# Refining a minibinder against a HicB antitoxin

Target sequence: MSANNERVYDVIVHMDEDGAWAEVPAMQGLYAQGEGFYGAVASVQEAVENYLQTSDEVSISENVEREELERNLGPNEHLATIVFDMAKFKKRNSKAVRKNVTVPGYLVEIAKENGDSLSEILAHALEQKYRLI

Starting binder sequence: EYYNYTLEIDKKGNILSIKSEKADEPVIEPPVKKGDRAIATLQIKSPKPSKKLIKKIIKDLLKLLNQ

The target was a HicB family antitoxin from a Weissella type II toxin-antitoxin system, possibly a single domain of it, and the binder was a 67-residue miniprotein. The site on the target comprised strand residues D16, G19, W21, E23 and Y31 to Q33, loop residues D18, Q28 to L30, G34 and E35, and helical residues S43, E46, A47, N50 and Y51.

All structures and binding effects described here were computed, and none should be taken as an experimental finding. Each candidate was made from the best design so far, called the parent, and compared with it. The starting binder had no reliably modelled position on the target.

## 1. I57L

For I57L, the prediction was that binding went down. This replacement in the binder's helix kept the side chain's size and hydrophobicity but moved its branch point. Neither version docked convincingly, so no contacts could explain the difference, and the parent stayed.

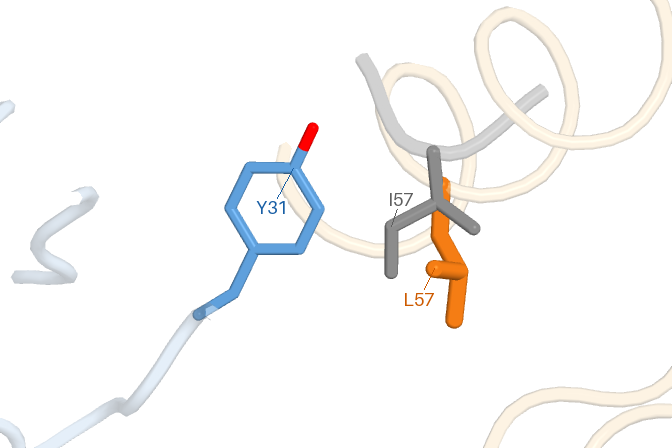
Binder I57L near target Y31, with the old side chain gray, the new one orange and target residues blue. Each close-up shows one of several predicted models, with close polar atoms joined by dashes; the discussion ignores those that don't recur across predictions.

## 2. Q43N and K56E

All told, the Q43N and K56E variant was predicted to bind more weakly. One replacement shortened an amide side chain on the binder's fourth strand, and the other reversed a charge on its helix. The binding position remained uncertain, leaving the cause open. Neither was kept.

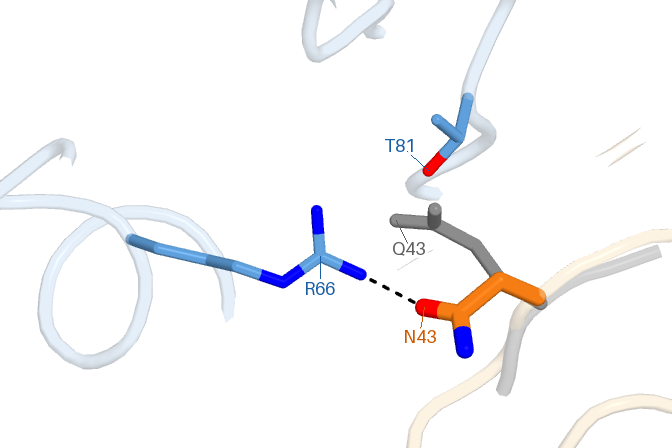
Q43N, with the old binder laid onto the new pose and target R66 and T81 drawn.

## 3. Y2E, K12N and L53F

Consider Y2E, K12N and L53F together. Relative to the parent, predicted affinity was lowered. The binder traded a ring for an acid on its first strand, lost a positive charge in a loop and gained a ring on its helix. With no dependable interface to inspect, the loss went unexplained, and all three were dropped.

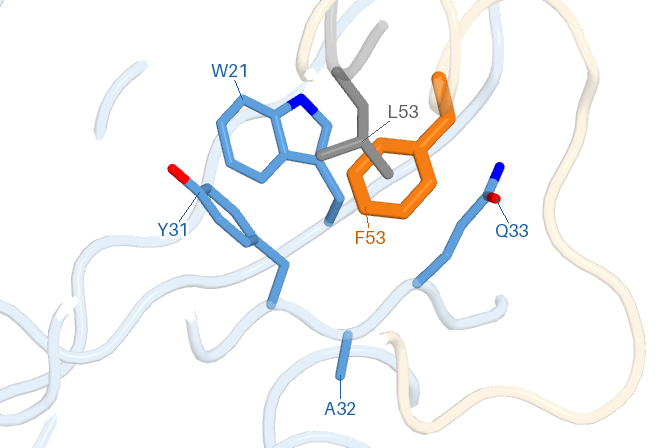
L53F beside target W21, Y31, A32 and Q33.

## 4. Q43E and K52I

As far as predicted binding went, Q43E with K52I was detrimental. Both made the binder more negative, by adding an acid to the fourth strand and removing a lysine from the helix. That might have suited an acid-rich site poorly, but no trustworthy pose supported the idea. The parent was unchanged.

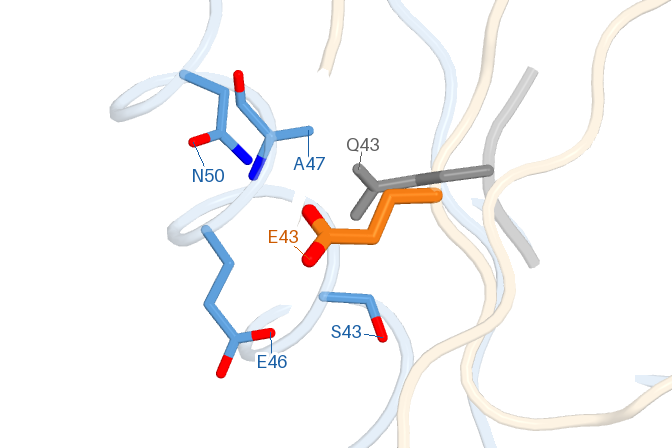
Q43E with target S43, E46, A47 and N50.

## 5. K52I and L53K

Against the parent, K52I and L53K were predicted to leave a poorer binder. The pair effectively moved a positive charge one step along the helix and put a hydrophobic group in its old place. Again the model could not settle on an interface, and the candidate was discarded.

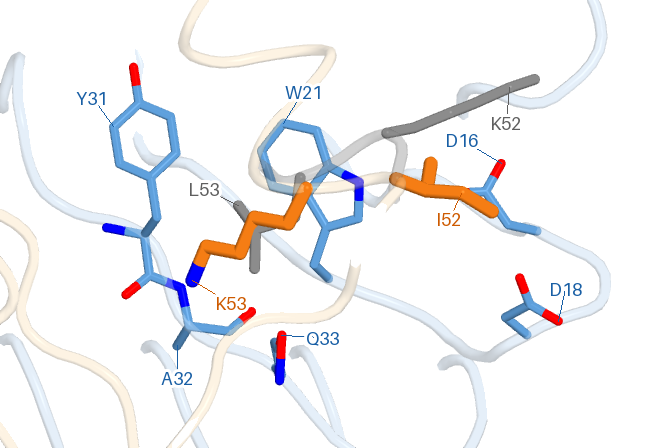
L53K and K52I near target D16, D18, W21, Y31 and Q33.

## 6. S46A and S50A

For S46A with S50A, the computed call was that binding went up. Both replacements removed a hydroxyl from the loop leading into the binder's helix, and a well-defined complex now emerged. Binder A50 rested against target D18 and hydrogen-bonded through its backbone to target Q33, while binder A46 only grazed Q33.

The small, nonpolar alanines may have helped the loop settle against the target, although their contributions could not be separated. Both were carried forward in the new parent.

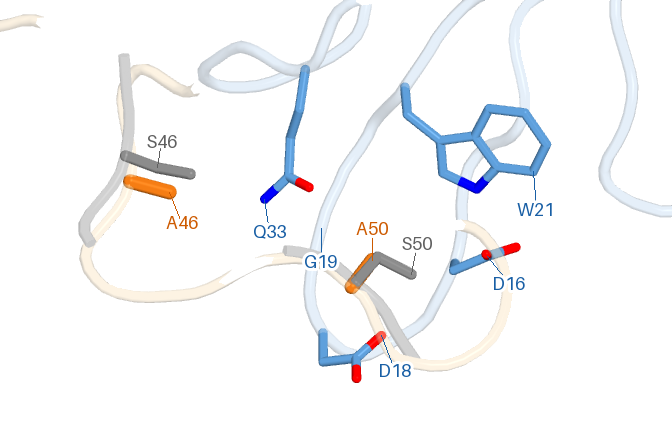
S50A and S46A with target D16, D18, G19, W21 and Q33.

## 7. P30T, K51E and L53F

All told, the P30T, K51E and L53F variant was expected to bind much more weakly. In the parent, binder P30 lay against target Y51, binder K51 touched target D18 and shared a backbone hydrogen bond with it, and binder L53 nestled against target W21, Y31 and Q33.

The candidate lost its defined pose and was rejected. A glutamate beside target D18 could have been repelled, but the lost proline or the larger ring might equally have mattered.

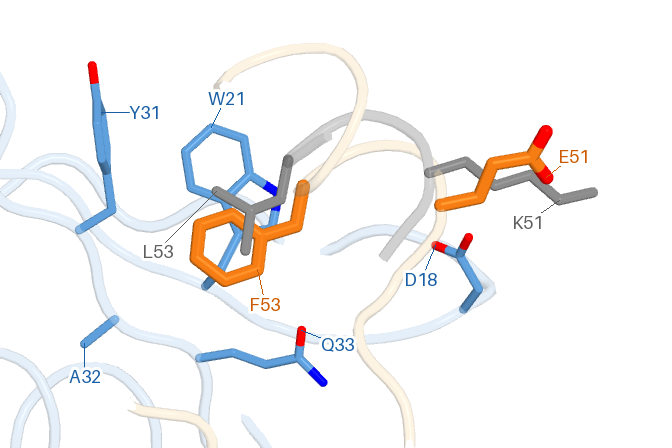
L53F and K51E near target D18, W21, Y31 and Q33.

## 8. L53I

Consider L53I alone. Predicted affinity fell sharply relative to the parent. The binder's leucine had fitted against target W21, Y31 and Q33, whereas the isoleucine version could not be placed reliably.

The two residues are isomers, but isoleucine branches closer to the backbone and is less comfortable in a helix. The result suggested that this position needed a particular shape as well as hydrophobicity. Leucine stayed.

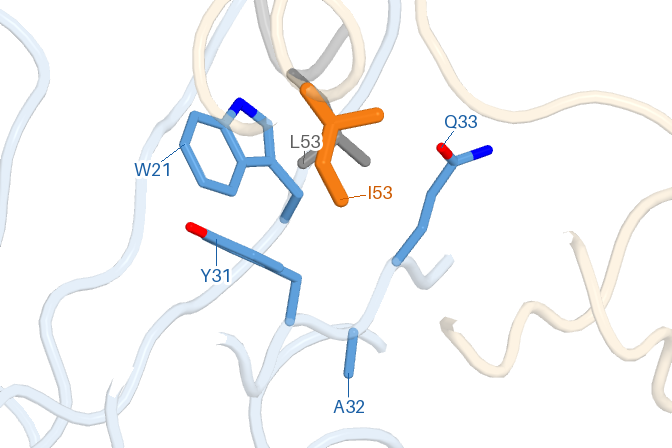
L53I against target W21, Y31, A32 and Q33.

## 9. P31R, K48E and K56L

In terms of modelled binding, the combination of P31R, K48E and K56L was detrimental. Binder P31 had touched target G29, and binder K48 had a backbone hydrogen bond to target Q33. Binder K56 had lain along target W21 and Y31 while forming a salt bridge with target E23.

Leucine could not supply that charge pairing, but with three changes and no clear pose afterwards, no single cause stood out. None was retained.

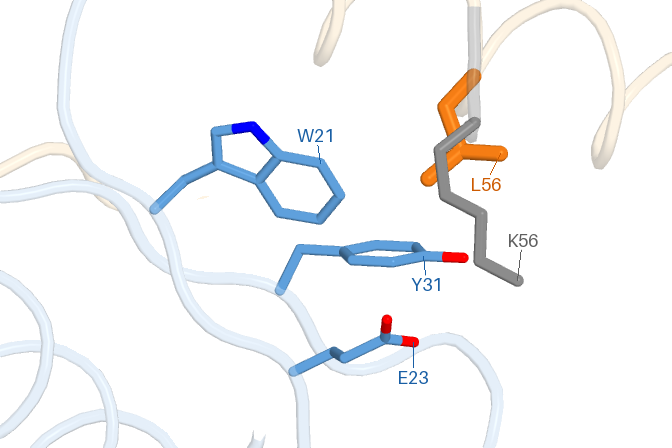
K56L near target W21, E23 and Y31.

## 10. K56E

Against the parent, K56E was predicted to leave a poorer binder. The binder's lysine had offered a hydrocarbon stem to target W21 and Y31 and a positive tip to target E23. With glutamate, the docking became uncertain. Giving up a positive charge on this acidic face was a plausible cost, probably compounded by introducing a negative one. The parent kept lysine.

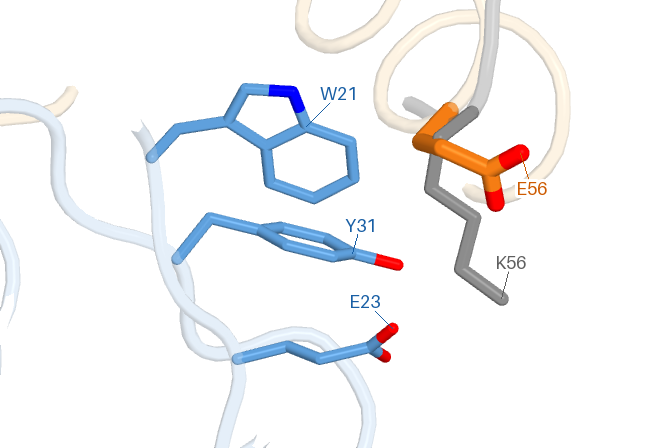
K56E beside target W21, E23 and Y31.

## 11. P26Y, I44Q and L53Y

For P26Y, I44Q and L53Y, the prediction was that binding went far down. Binder P26 had made a backbone hydrogen bond to target N50, binder I44 had leaned on target Q33, and binder L53 had occupied the patch formed by target W21, Y31 and Q33.

No convincing complex remained. A bulky tyrosine fitted the idea that binder position 53 was sensitive to shape, though the other replacements could have contributed. The candidate was dropped.

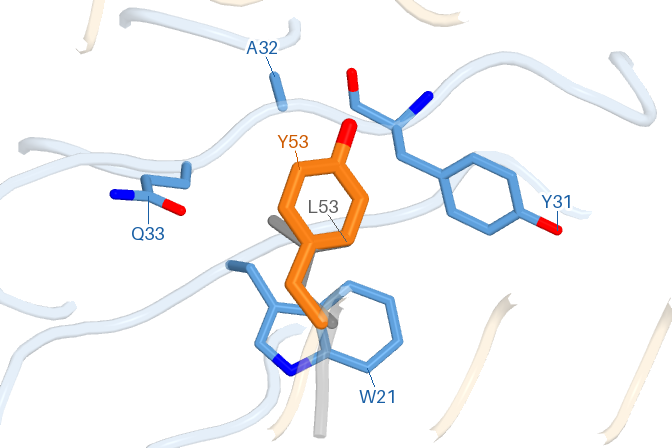
L53Y with target W21, Y31, A32 and Q33.

## 12. I28F, Q43P and K52S

All told, the I28F, Q43P and K52S variant was predicted to bind more strongly. Binder I28 had touched target A47, whereas phenylalanine spread across target G29, L30 and Y51 and gained a backbone hydrogen bond to target N50. Binder K52 had simply rested on target D16. Serine kept that contact and added hydrogen bonds to target D16 and W21.

Binder Q43 had hydrogen-bonded to the backbones of target Q33 and S43, but proline only brushed the surface. Contacts from binder P30 to target Y51 and binder D60 to target Y31 also disappeared. The broad ring and well-placed hydroxyl may have outweighed these losses, although neither was tested alone. All three replacements entered the new parent.

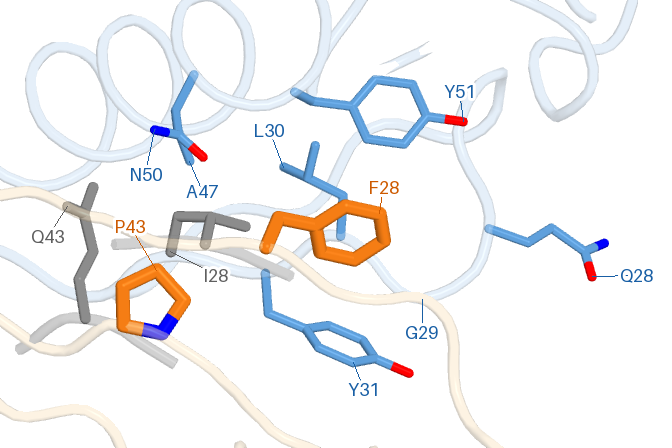
I28F and Q43P near target G29, L30, Y31, A47, N50 and Y51.

## 13. P26T, A50S and L53M

Consider P26T, A50S and L53M. Together they lowered predicted affinity relative to the parent. Binder T26 kept the backbone bond to target N50, added another hydrogen bond to it and touched target E46. Binder S50 gained a hydrogen bond to target D16 but lost contact with target G19. Binder M53 reached beyond target W21 and Y31 to A32 and Q33.

Elsewhere, binder K45 lost its salt bridge to target E46, and binder S52 no longer packed against target D16. The contacts gave no clear explanation, though the added flexibility of threonine and methionine may have carried a cost. The parent stood.

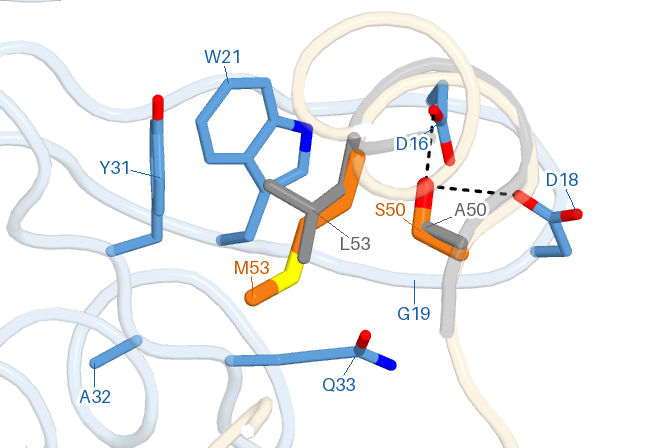
A50S and L53M with target D16, D18, G19, W21, Y31 and Q33.

## 14. L42H

As far as predicted binding went, L42H was highly beneficial. The leucine, on the binder's fourth strand, had made no lasting contact with the target. Histidine hydrogen-bonded to the backbone of target G29 and lay against target Y31. Its flat ring, bearing polar nitrogens, seemed well suited to a spot offering both an aromatic surface and an exposed backbone.

Next door, binder P43 now packed on target A32 and formed a backbone-to-backbone hydrogen bond with target Q33, while binder P30 regained target Y51. Binder S52 lost its packing on target D16, and the salt bridges from binder K45 to target E46 and binder K56 to target E23 disappeared, so those pairings appeared dispensable. This candidate became the parent.

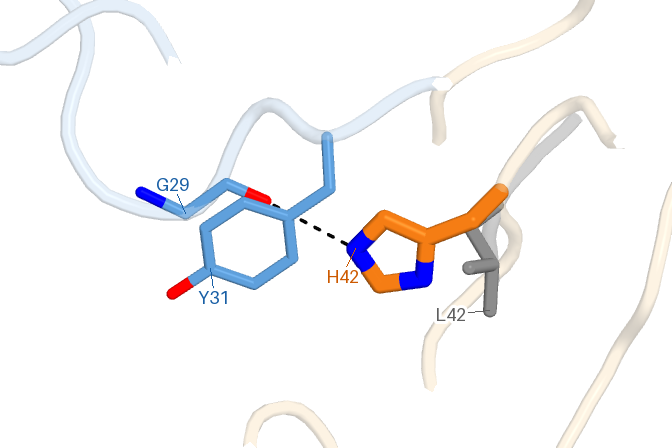
L42H beside target G29 and Y31.

## 15. P26S, K45R and S52D

Against the parent, P26S, K45R and S52D were predicted to leave a much poorer binder. Binder S26 added a hydrogen bond to target N50 but gave up proline's packing on target E46 and A47. Binder R45 kept the backbone pairing with target Q33 and gained a salt bridge to target E46.

Binder D52 lost serine's hydrogen bonds to target D16 and W21 and put a negative charge close to D16. That repulsion was a likely contributor, though it was not isolated. The set was rejected.

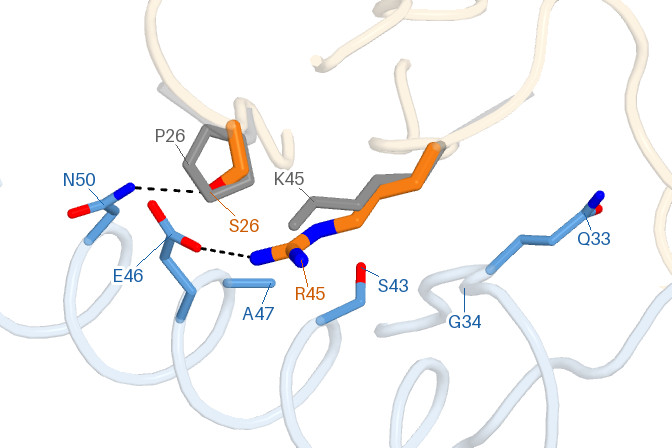
K45R and P26S near target Q33, G34, S43, E46, A47 and N50.

## 16. V32T

For V32T, the computed call was that binding stayed about flat. Neither residue at this position on the binder's third strand touched the target consistently. Threonine resembles valine in shape and also suits strands, which probably explained the tolerance. The parent kept valine.

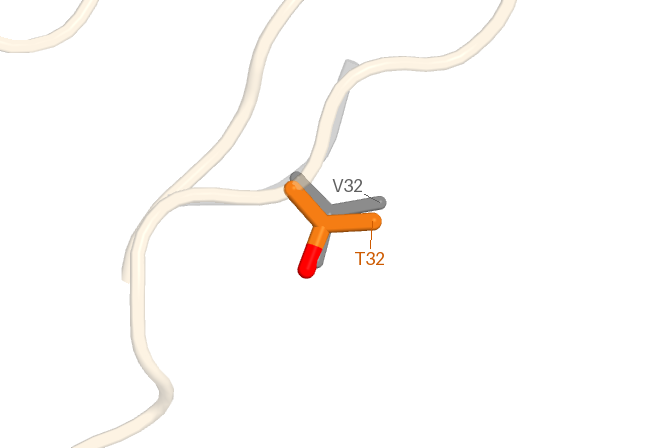
V32T, with no target residue close enough to be drawn.

## 17. F28L, K45R and K56M

All told, the F28L, K45R and K56M variant was expected to bind more weakly. Binder F28 had covered target G29, L30 and Y51, but leucine reached only L30. Binder M56 preserved the packing on target W21 and Y31 without lysine's charge, and binder K51 stopped packing against target D18.

Binder R45 kept its backbone bond to target Q33 and added contact with target G34, a hydrogen bond to S43 and a salt bridge to E46. These gains apparently failed to offset the losses, perhaps including the reduced coverage at binder position 28. The parent was retained.

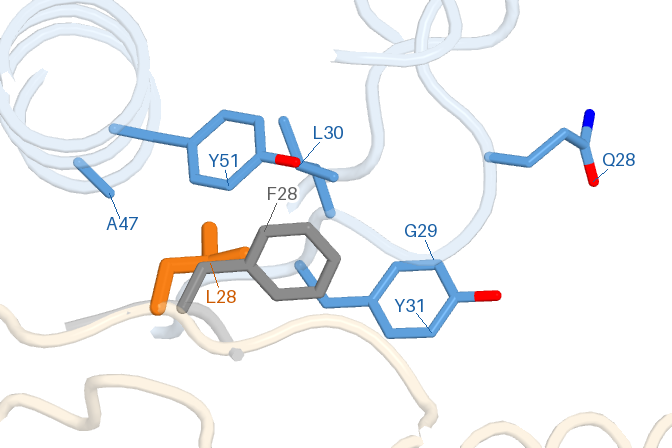
F28L with target Q28, G29, L30, Y31, A47 and Y51.

## The resulting design and what the target wants

The best design was candidate 14, which carried I28F, L42H, Q43P, S46A, S50A and K52S. It had a confidently modelled interface and was predicted to bind far better than the starting binder.

Final binder sequence: EYYNYTLEIDKKGNILSIKSEKADEPVFEPPVKKGDRAIATHPIKAPKPAKSLIKKIIKDLLKLLNQ

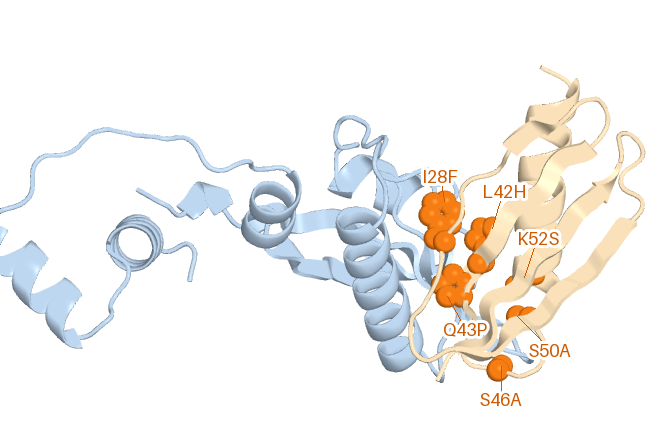
The final complex, with the target pale blue, the binder pale orange and side chains that differ from the start shown as orange spheres.

The predictions favored a binder that covered the target's aromatic residues closely. Target W21 and Y31 were met by binder L53 and K56, with binder I57 and D60 also against Y31. The clearest preferences, each from a single replacement, were histidine at binder 42 to join target G29 and Y31, leucine over isoleucine at 53, and lysine over glutamate at 56.

The favored design also paired the backbones of binder P43 and K45 with target Q33, with binder I44 packed alongside. Binder F28 and P30 covered target Y51, while binder P26 and Y2 met target E46. Near target D16 and D18, small residues fared well: alanine at binder 50 and a hydrogen-bonding serine at 52, flanking K51. These side-chain preferences were less certain because they were tested only in combinations.

The predictions argued against acids at binder 51, 52 and 56, reshaping L53, shrinking F28 or replacing P26, though most of that evidence also came from grouped changes. Added salt bridges and hydrogen bonds did not reliably raise predicted affinity, especially when close packing was lost elsewhere.